# Nanobody variants against a DUF2325 domain-containing protein

## The starting interface

The starting design is a 122-residue nanobody set against a largely helical face of a DUF2325 domain-containing protein from Campylobacterota. All structures and effects on binding described here are computed predictions, not measurements.

Target sequence: MSVLVIGGDNINPIKSVLNSLGVEDILHWDARNKNSVTKKKLPDNLSCVLLLTNFLNHNAMYKFKNEAKKKNIPFVCATRNENSVLCAFCEKFGLDKDCPRKVF

Starting nanobody: QVQLQESGGGLVQPGGSLRLSCAASGFTRGILTMYWVRQAPGEGREWVSVIRTYNGKTYYADSVKGRFTIARDNVKNTLYLLMDSLKSDDTAVYYCAAEEVSLALRILYYHWGQGTQVTVSS

Folding the sequences together gives this model.
């Protein structure tokens, strides 16, 4: 399963969550230059796109969401926070309330 | 094939200590959570301790807080339960369990070990 993460300069804090969800192929586009990142086209063979909302402006979010929809690629929006990423993936993929706060 | 194999159970006197181990193998997907669960004779299953794999956060049942410690060795893929200040009420079969996730199939799988007996008796 391959996931493209868009945003942040360092995604090490969320790699363990993605690995625990069974994601082993992780691609990362940082968003330091927001004009430059929005010119990139999504790869066709992604399983999911993760948009880090605290690193992307509204225009970048809108563009990548629309491109993902056109390519039938699921997208997930979260902050760069382990619980935010886990909960967003669980909700998107319909997993039974595996958000840490709901299980225990 | 997924396997969870517990070891380290035995007979111990009240106030004693034991360390349980659970060797995990054969997982081909993500593991979100690992647990220790116990079952005393004639009773239902009682969760004991939980560890989230991605951040190492731990949770304990009130009956074992301050006495038991869960830990995971990511390199060996082994789960531990360190049990101190054991009481007769801790007598049970202890099971290792794991949540395996498939995002592609949108499924959670629960895997269970065979159990290891802990007996606390004077």
């Amino acid at each position: 399963m391959s996931v493209l993460v868009i945003g942040g300069d360092n995604i090490n804090p969320i790699k363990s969550v993605l690995n625990s969800l069974g994601v082993e192929d992780i691609l990362h586009w940082d968003a330091r230059n927001k004009n430059s990142v929005t010119k990139k086209k999504l790869p066709d063979n992604l399983s999911c796109v993760l948009l880090l909302t605290n690193f992307l402006n509204h225009n970048a979010m809108y563009k990548f969401k629309n491109e993902a929809k056109k390519k039938n690629i699921p997208f997930v929006c979260a902050t760069r926070n382990e619980n935010s990423v886990l909960c967003a993936f669980c909700e998107k993929f319909g997993l039974d309330k595996d958000c840490p706060r709901k299980v225990f | 094939q997924v396997q969870l194999q517990e070891s380290g159970g035995g007979l111990v006197q009240p106030g004693g200590s034991l360390r349980l181990s659970c060797a995990a193998s054969g997982f081909t997907r993500g593991i979100l959570t690992m647990y220790w669960v116990r079952q005393a004779p004639g009773e239902g299953r009682e969760w004991v301790s939980v560890i989230r794999t991605y951040n190492g956060k731990t949770y304990y049942a009130d009956s074992v807080k301050g006495r038991f410690t869960i830990a995971r060795d990511n390199v060996k893929n082994t789960l531990y339960l360190l049990m101190d200040s054991l009481k007769s009420d801790d007598t049970a079969v202890y099971y290792c369990a794991a949540e395996e996730v498939s995002l592609a199939l949108r499924i959670l799988y629960y895997h269970w070990g065979q159990g290891t007996q802990v007996t606390v008796s004077s």

Numbering is sequential along each chain and follows no antibody scheme. The binder's Ile31 in CDR1 and Thr53 in CDR2 hydrogen-bond to target Ser20, while its Tyr54 lies across the neighbouring helical surface. In CDR3, Val101, Leu103 and Arg106 cover a hydrophobic patch that includes target Leu21, Phe89 and Phe93. The binder's Tyr35, Trp47 and Val50 gather around target Phe104, and its Arg52 rests on target Pro100.

Each mutant carries one edit to the binder and is compared with the baseline, the best design up to that point.

## CDR2, CDR3 and the target's C-terminal loop

With asparagine in place of Tyr54, predicted binding goes down. The CDR2 tyrosine lies against target Ser16, Val17, Glu82 and Leu86 and hydrogen-bonds to Asn83, whereas the mutant cannot be placed reliably on the target. Asparagine can still form hydrogen bonds, so the ring's broad surface is probably what is missed.

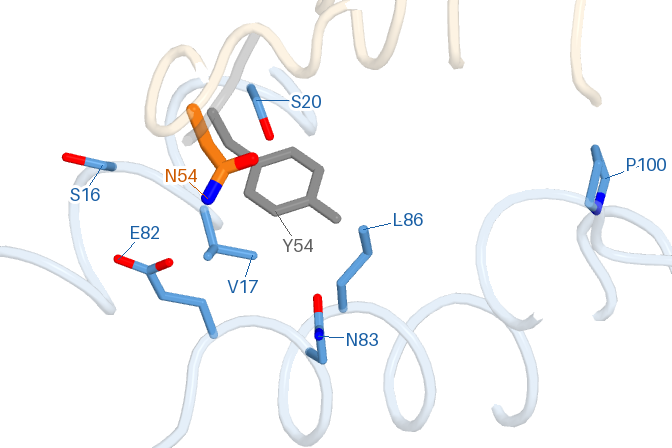
Asparagine (orange) in place of Tyr54 (gray), with target residues in blue, including Ser16, Val17, Glu82, Asn83 and Leu86. Here and below, any dashes link polar atoms that lie close in one sampled model; the discussion ignores those that don't recur across predictions.

When threonine is introduced in place of Ser102, modelled binding is greatly weakened. This CDR3 serine has no consistent target partner, and the mutant's position is uncertain, so the contacts do not explain the loss.

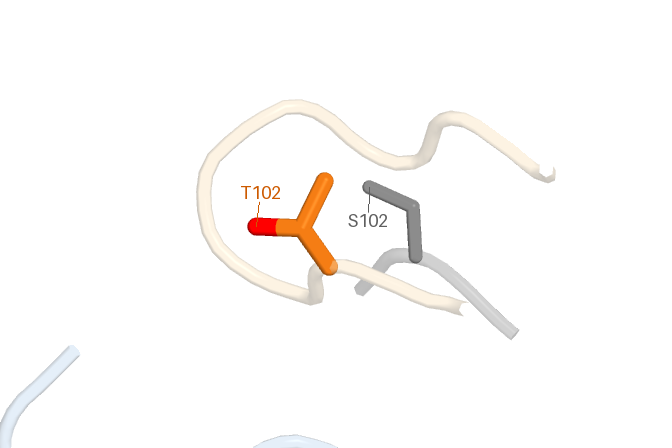
Threonine in place of Ser102, with no target residue near enough to be drawn.

Aspartate in place of Leu108 is predicted to bind worse than the baseline. The CDR3 leucine only grazes target Asp96. No dependable complex emerges for the mutant, but repulsion between neighbouring carboxylates is a plausible cost.

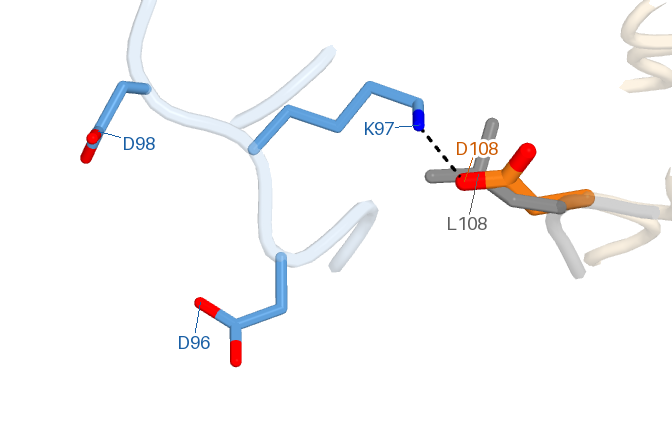
Aspartate in place of Leu108, beside target Asp96, Lys97 and Asp98.

For isoleucine in place of Tyr35, computed affinity worsens. This CDR1 tyrosine meets target Phe104, an aromatic pairing that a shorter, branched side chain may fail to reproduce. The mutant's own contacts remain unresolved.

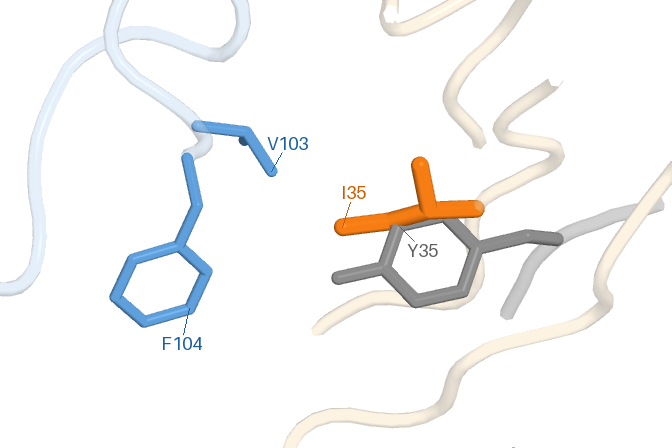
Isoleucine in place of Tyr35, near target Val103 and Phe104.

## Around target Ser20 and Leu21

Given valine in place of Tyr54, the nanobody is expected to bind far less readily. It has no well-defined docking, and valine offers neither the ring that spans target Val17 and Leu86 nor a polar group for target Asn83. Hydrophobic character alone appears insufficient here.

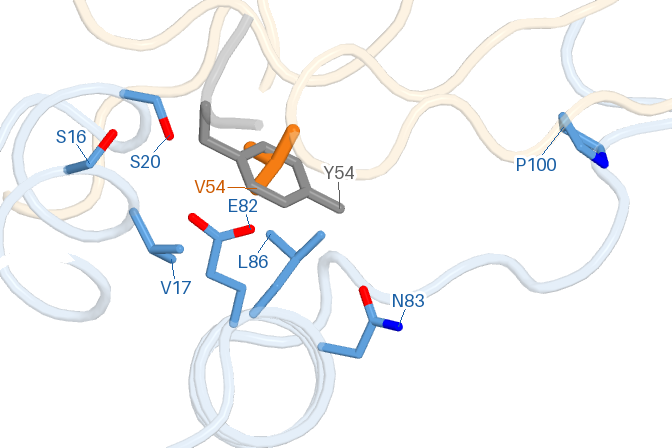
Valine in place of Tyr54, facing target Ser16, Val17, Glu82, Asn83 and Leu86.

With methionine in place of Leu103, the binder is predicted to hold the target much less firmly. The CDR3 leucine nestles among target Met1, Leu21, Phe89 and Phe93, while the mutant finds no convincing fit. Methionine is also hydrophobic, which suggests that its flexible, unbranched shape suits the patch poorly.

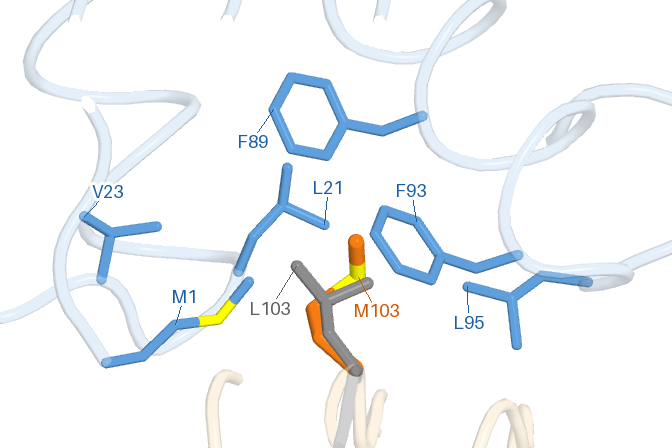
Methionine in place of Leu103, among target Met1, Leu21, Phe89 and Phe93.

Leucine in place of Thr53 sends predicted binding sharply down. The edit removes the hydroxyl from a CDR2 residue that hydrogen-bonds to target Ser20, and the complex becomes uncertain. Losing that bond, adding bulk, or both could be responsible.

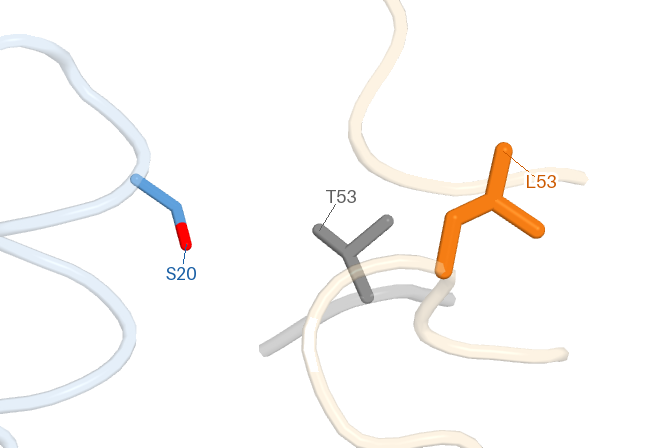
Leucine in place of Thr53, next to target Ser20.

When serine stands in place of Gly30, computed binding is severely weakened. This CDR1 glycine skims the target from Asn19 to Gly22. The mutant yields no trustworthy arrangement, perhaps because the loop needs glycine's small size or backbone freedom to pass so close.

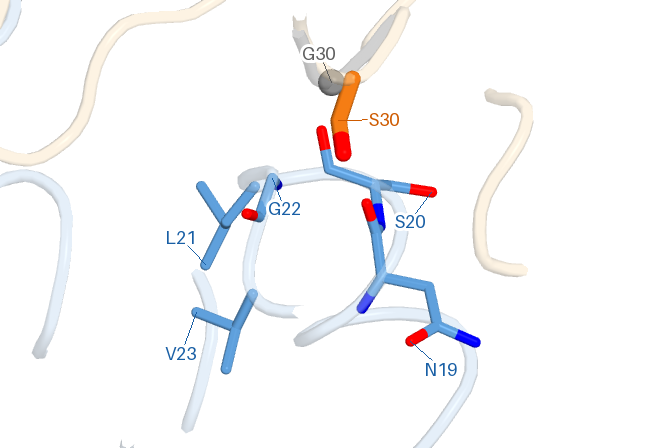
Serine in place of Gly30, overlaid on the baseline's pose beside target Asn19 through Val23.

## The CDR3 flanks and the CDR2 aromatic site

Phenylalanine in place of Leu108 falls below the baseline in predicted binding. Leucine's light contact with target Asp96 gives way to an unresolved interface. Since both aspartate and an aromatic ring fare worse, a moderately sized aliphatic side chain may suit this position.

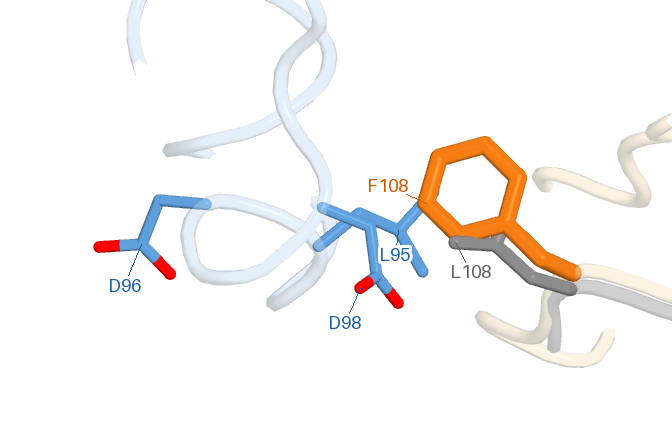
Phenylalanine in place of Leu108, near target Leu95, Asp96 and Asp98.

For valine in place of Ser102, modelled affinity worsens greatly. There is again no lasting target contact to lose and no reliable mutant complex to inspect. Valine and threonine both branch at the beta carbon, which may disturb the shape of CDR3.

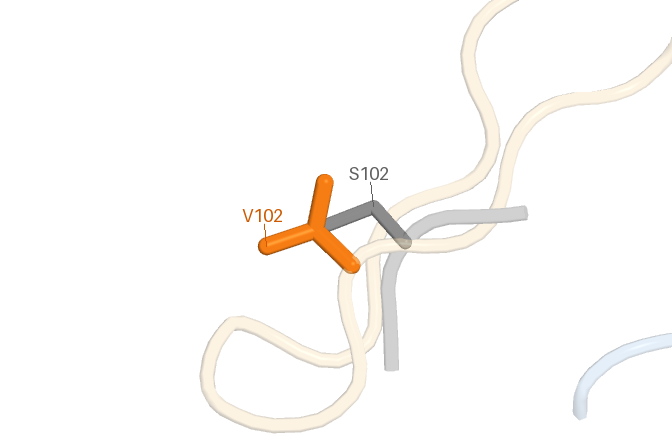
Valine in place of Ser102, with no target residue within drawing distance.

Carrying aspartate in place of Tyr54, the nanobody is expected to bind much less readily. Its placement is unclear, but the edit removes the ring and could put a negative charge near target Glu82. That might explain why it costs more than the similarly sized asparagine.

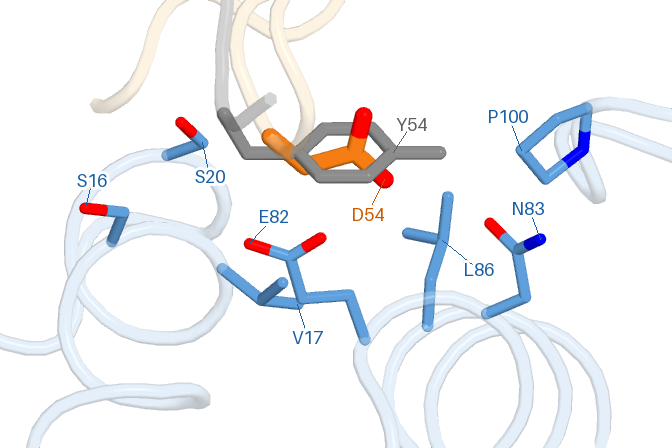
Aspartate in place of Tyr54, overlaid on the baseline's pose near target Val17, Glu82, Asn83 and Leu86.

## Between target Leu21 and Lys97

With aspartate in place of Thr33, the binder is predicted to hold the target more firmly. The CDR1 threonine has no regular partner, whereas aspartate forms a salt bridge with target Lys97. The binder's Arg106 also gains a hydrogen bond to the backbone of target Lys92. The new charge pair is the likeliest source of the gain, and Asp33 joins the baseline.

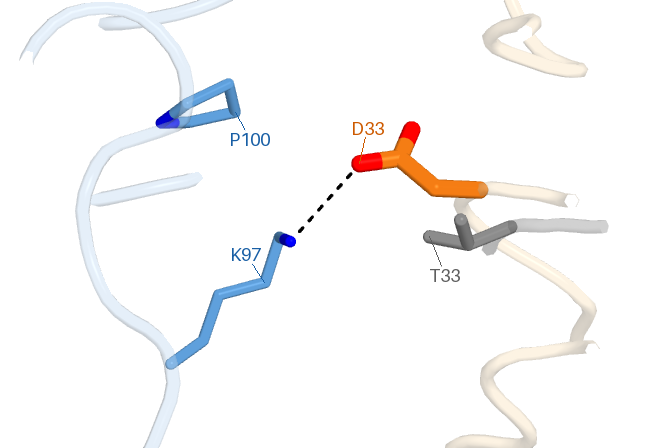
Aspartate in place of Thr33, with target Lys97 and Pro100.

Tyrosine in place of Val101 brings computed binding steeply down. In the updated baseline, this CDR3 valine fits against target Leu21 and Leu95. The mutant has no settled position, possibly because the space is too tight for a ring.

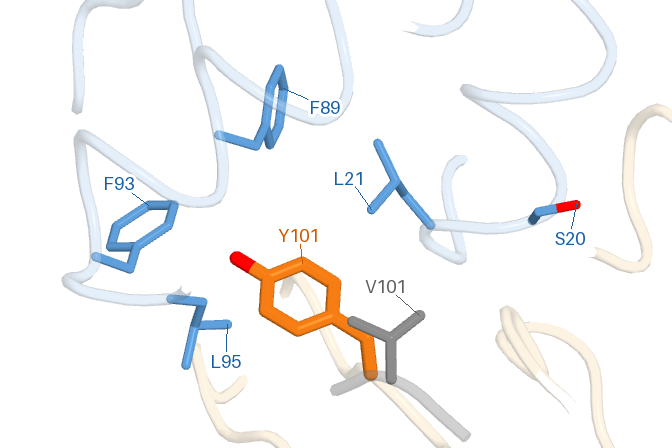
Tyrosine in place of Val101, near target Leu21, Phe89, Phe93 and Leu95.

When proline is introduced in place of Leu32, predicted binding is greatly weakened. The leucine touches target Ser20, Leu21, Leu86 and Lys97, and the mutant cannot be docked with confidence. Proline has less reach and restricts the backbone, so it may both remove packing and distort CDR1.

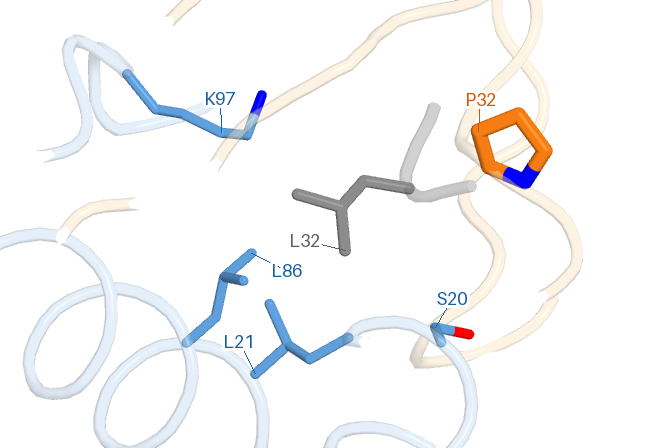
Proline in place of Leu32, overlaid on the baseline's pose with target Ser20, Leu21, Leu86 and Lys97.

## The hydrophobic patch and its borders

Tyrosine in place of Leu103 is predicted to bind better than the baseline. The ring keeps leucine's contacts with target Phe89 and Phe93, leaves Met1, and reaches Val3, Gly22, Val23 and Ser47. The new residue also hydrogen-bonds to target Ser47 and pairs its backbone with that of target Leu21.

Elsewhere, the backbone of binder Ile31 gains a hydrogen bond to target Ser20, that of binder Tyr54 loses one, and binder Leu32 withdraws from target Ser20 and Leu21. A rigid ring with a polar tip seems to fill the patch well enough to outweigh these losses. Tyr103 is carried forward with Asp33.

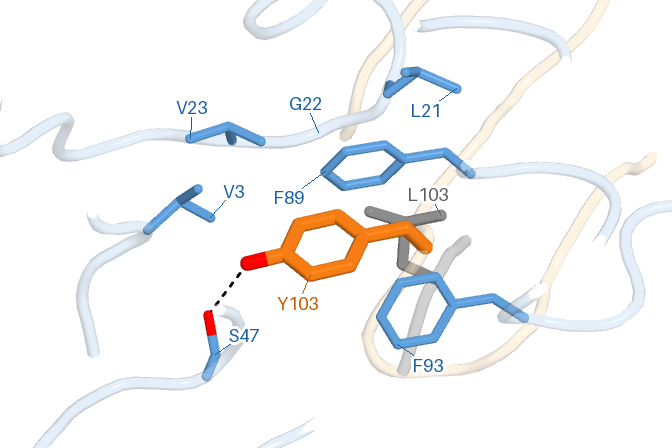
Tyrosine in place of Leu103, among target Val3, Leu21, Val23, Ser47, Phe89 and Phe93.

For histidine in place of Ile31, computed affinity improves. This CDR1 position keeps its backbone hydrogen bond to target Ser20 and now also bonds to that serine's backbone. The imidazole has no evident target partner, so it may act indirectly through the conformation of the loop. His31 enters the baseline.

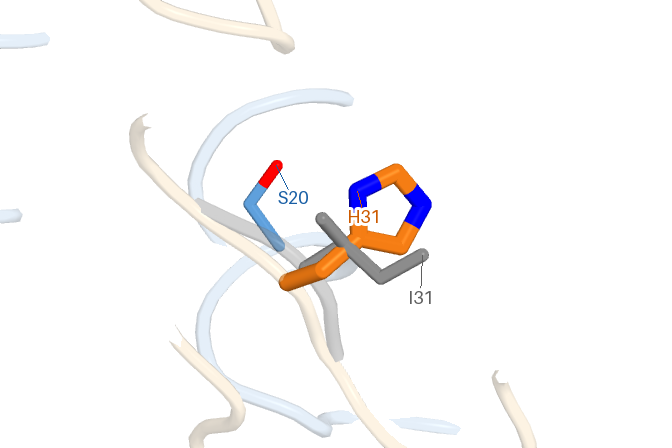
Histidine in place of Ile31, beside target Ser20.

## CDR3 along target Leu95 to Lys97

Given arginine in place of Leu108, the nanobody is expected to bind far less readily. In this baseline the leucine rests on target Lys97, while arginine instead lies against target Leu95 and hydrogen-bonds to its backbone. Target Lys97 also loses its packing with binder Leu32, its salt bridge with Asp33 and its hydrogen bond with Tyr35. The added positive charge probably displaces the lysine, at a cost that the new contacts cannot repay.

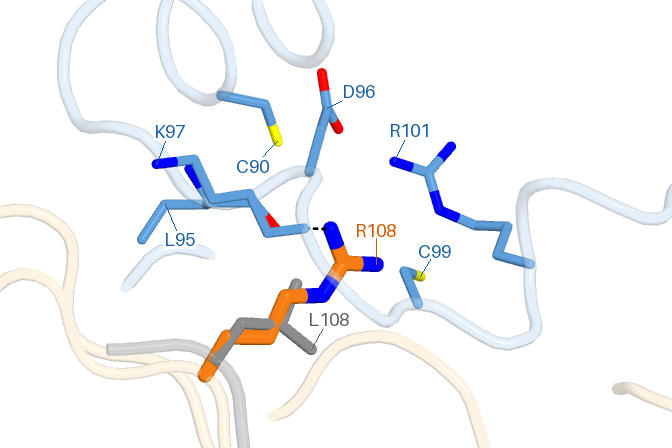
Arginine in place of Leu108, near target Leu95, Asp96, Lys97 and Arg101.

With lysine in place of Ile107, the binder is predicted to hold the target less firmly. Either side chain merely brushes target Leu95, but contacts shift elsewhere. Binder Leu32 regains target Ser20 and Leu21, and binder Val101 regains target Leu95. Meanwhile, binder Tyr103 loses its packing with target Val3 and Gly22 and its backbone bond to Leu21, suggesting that the seating of this tyrosine matters more than the recovered contacts.

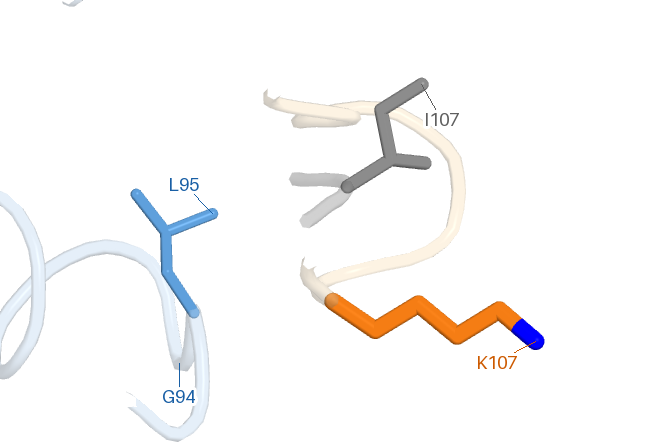
Lysine in place of Ile107, beside target Gly94 and Leu95.

## The interface as a whole

The best design of the series combines His31, Asp33 and Tyr103. Its predicted binding is far better than that of the starting design, although confidence in the modelled interface is moderate.

Final nanobody: QVQLQESGGGLVQPGGSLRLSCAASGFTRGHLDMYWVRQAPGEGREWVSVIRTYNGKTYYADSVKGRFTIARDNVKNTLYLLMDSLKSDDTAVYYCAAEEVSYALRILYYHWGQGTQVTVSS

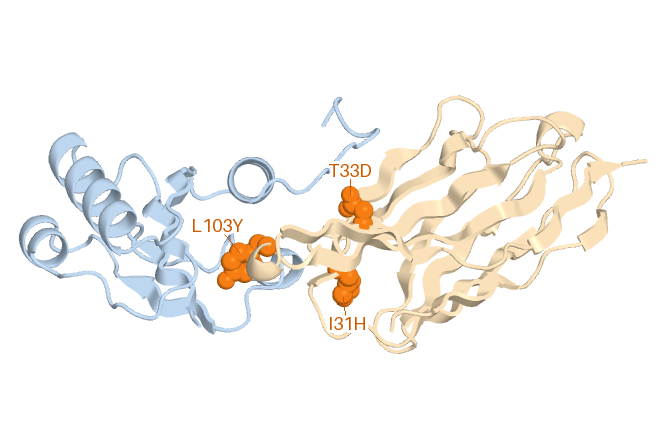
The final complex, with the target in pale blue, the binder in pale orange and the side chains that differ from the start as orange spheres.

The predictions favor a binder with tyrosines at positions 54 and 103. The first covers target Val17 and Leu86, and the second extends from target Phe89 and Phe93 to a hydrogen bond with Ser47. Target Ser20 is best served by the binder's Thr53 and the backbone of its His31. Target Lys97 calls for acidic partners, the binder's Asp33 and Glu99, supported by a hydrogen bond from Tyr35 and aliphatic packing from Leu32 and Leu108.

On the binder, the predictions disfavor positive charge at 107 or 108, aspartate or phenylalanine at 108, and smaller, non-aromatic side chains at 35 or 54. They also argue against methionine at 103, proline at 32 and leucine at 53. The compact Gly30, Val101 and Ser102 are best kept, since every larger replacement tried there sharply lowers predicted binding, even where the original makes little or no contact with the target.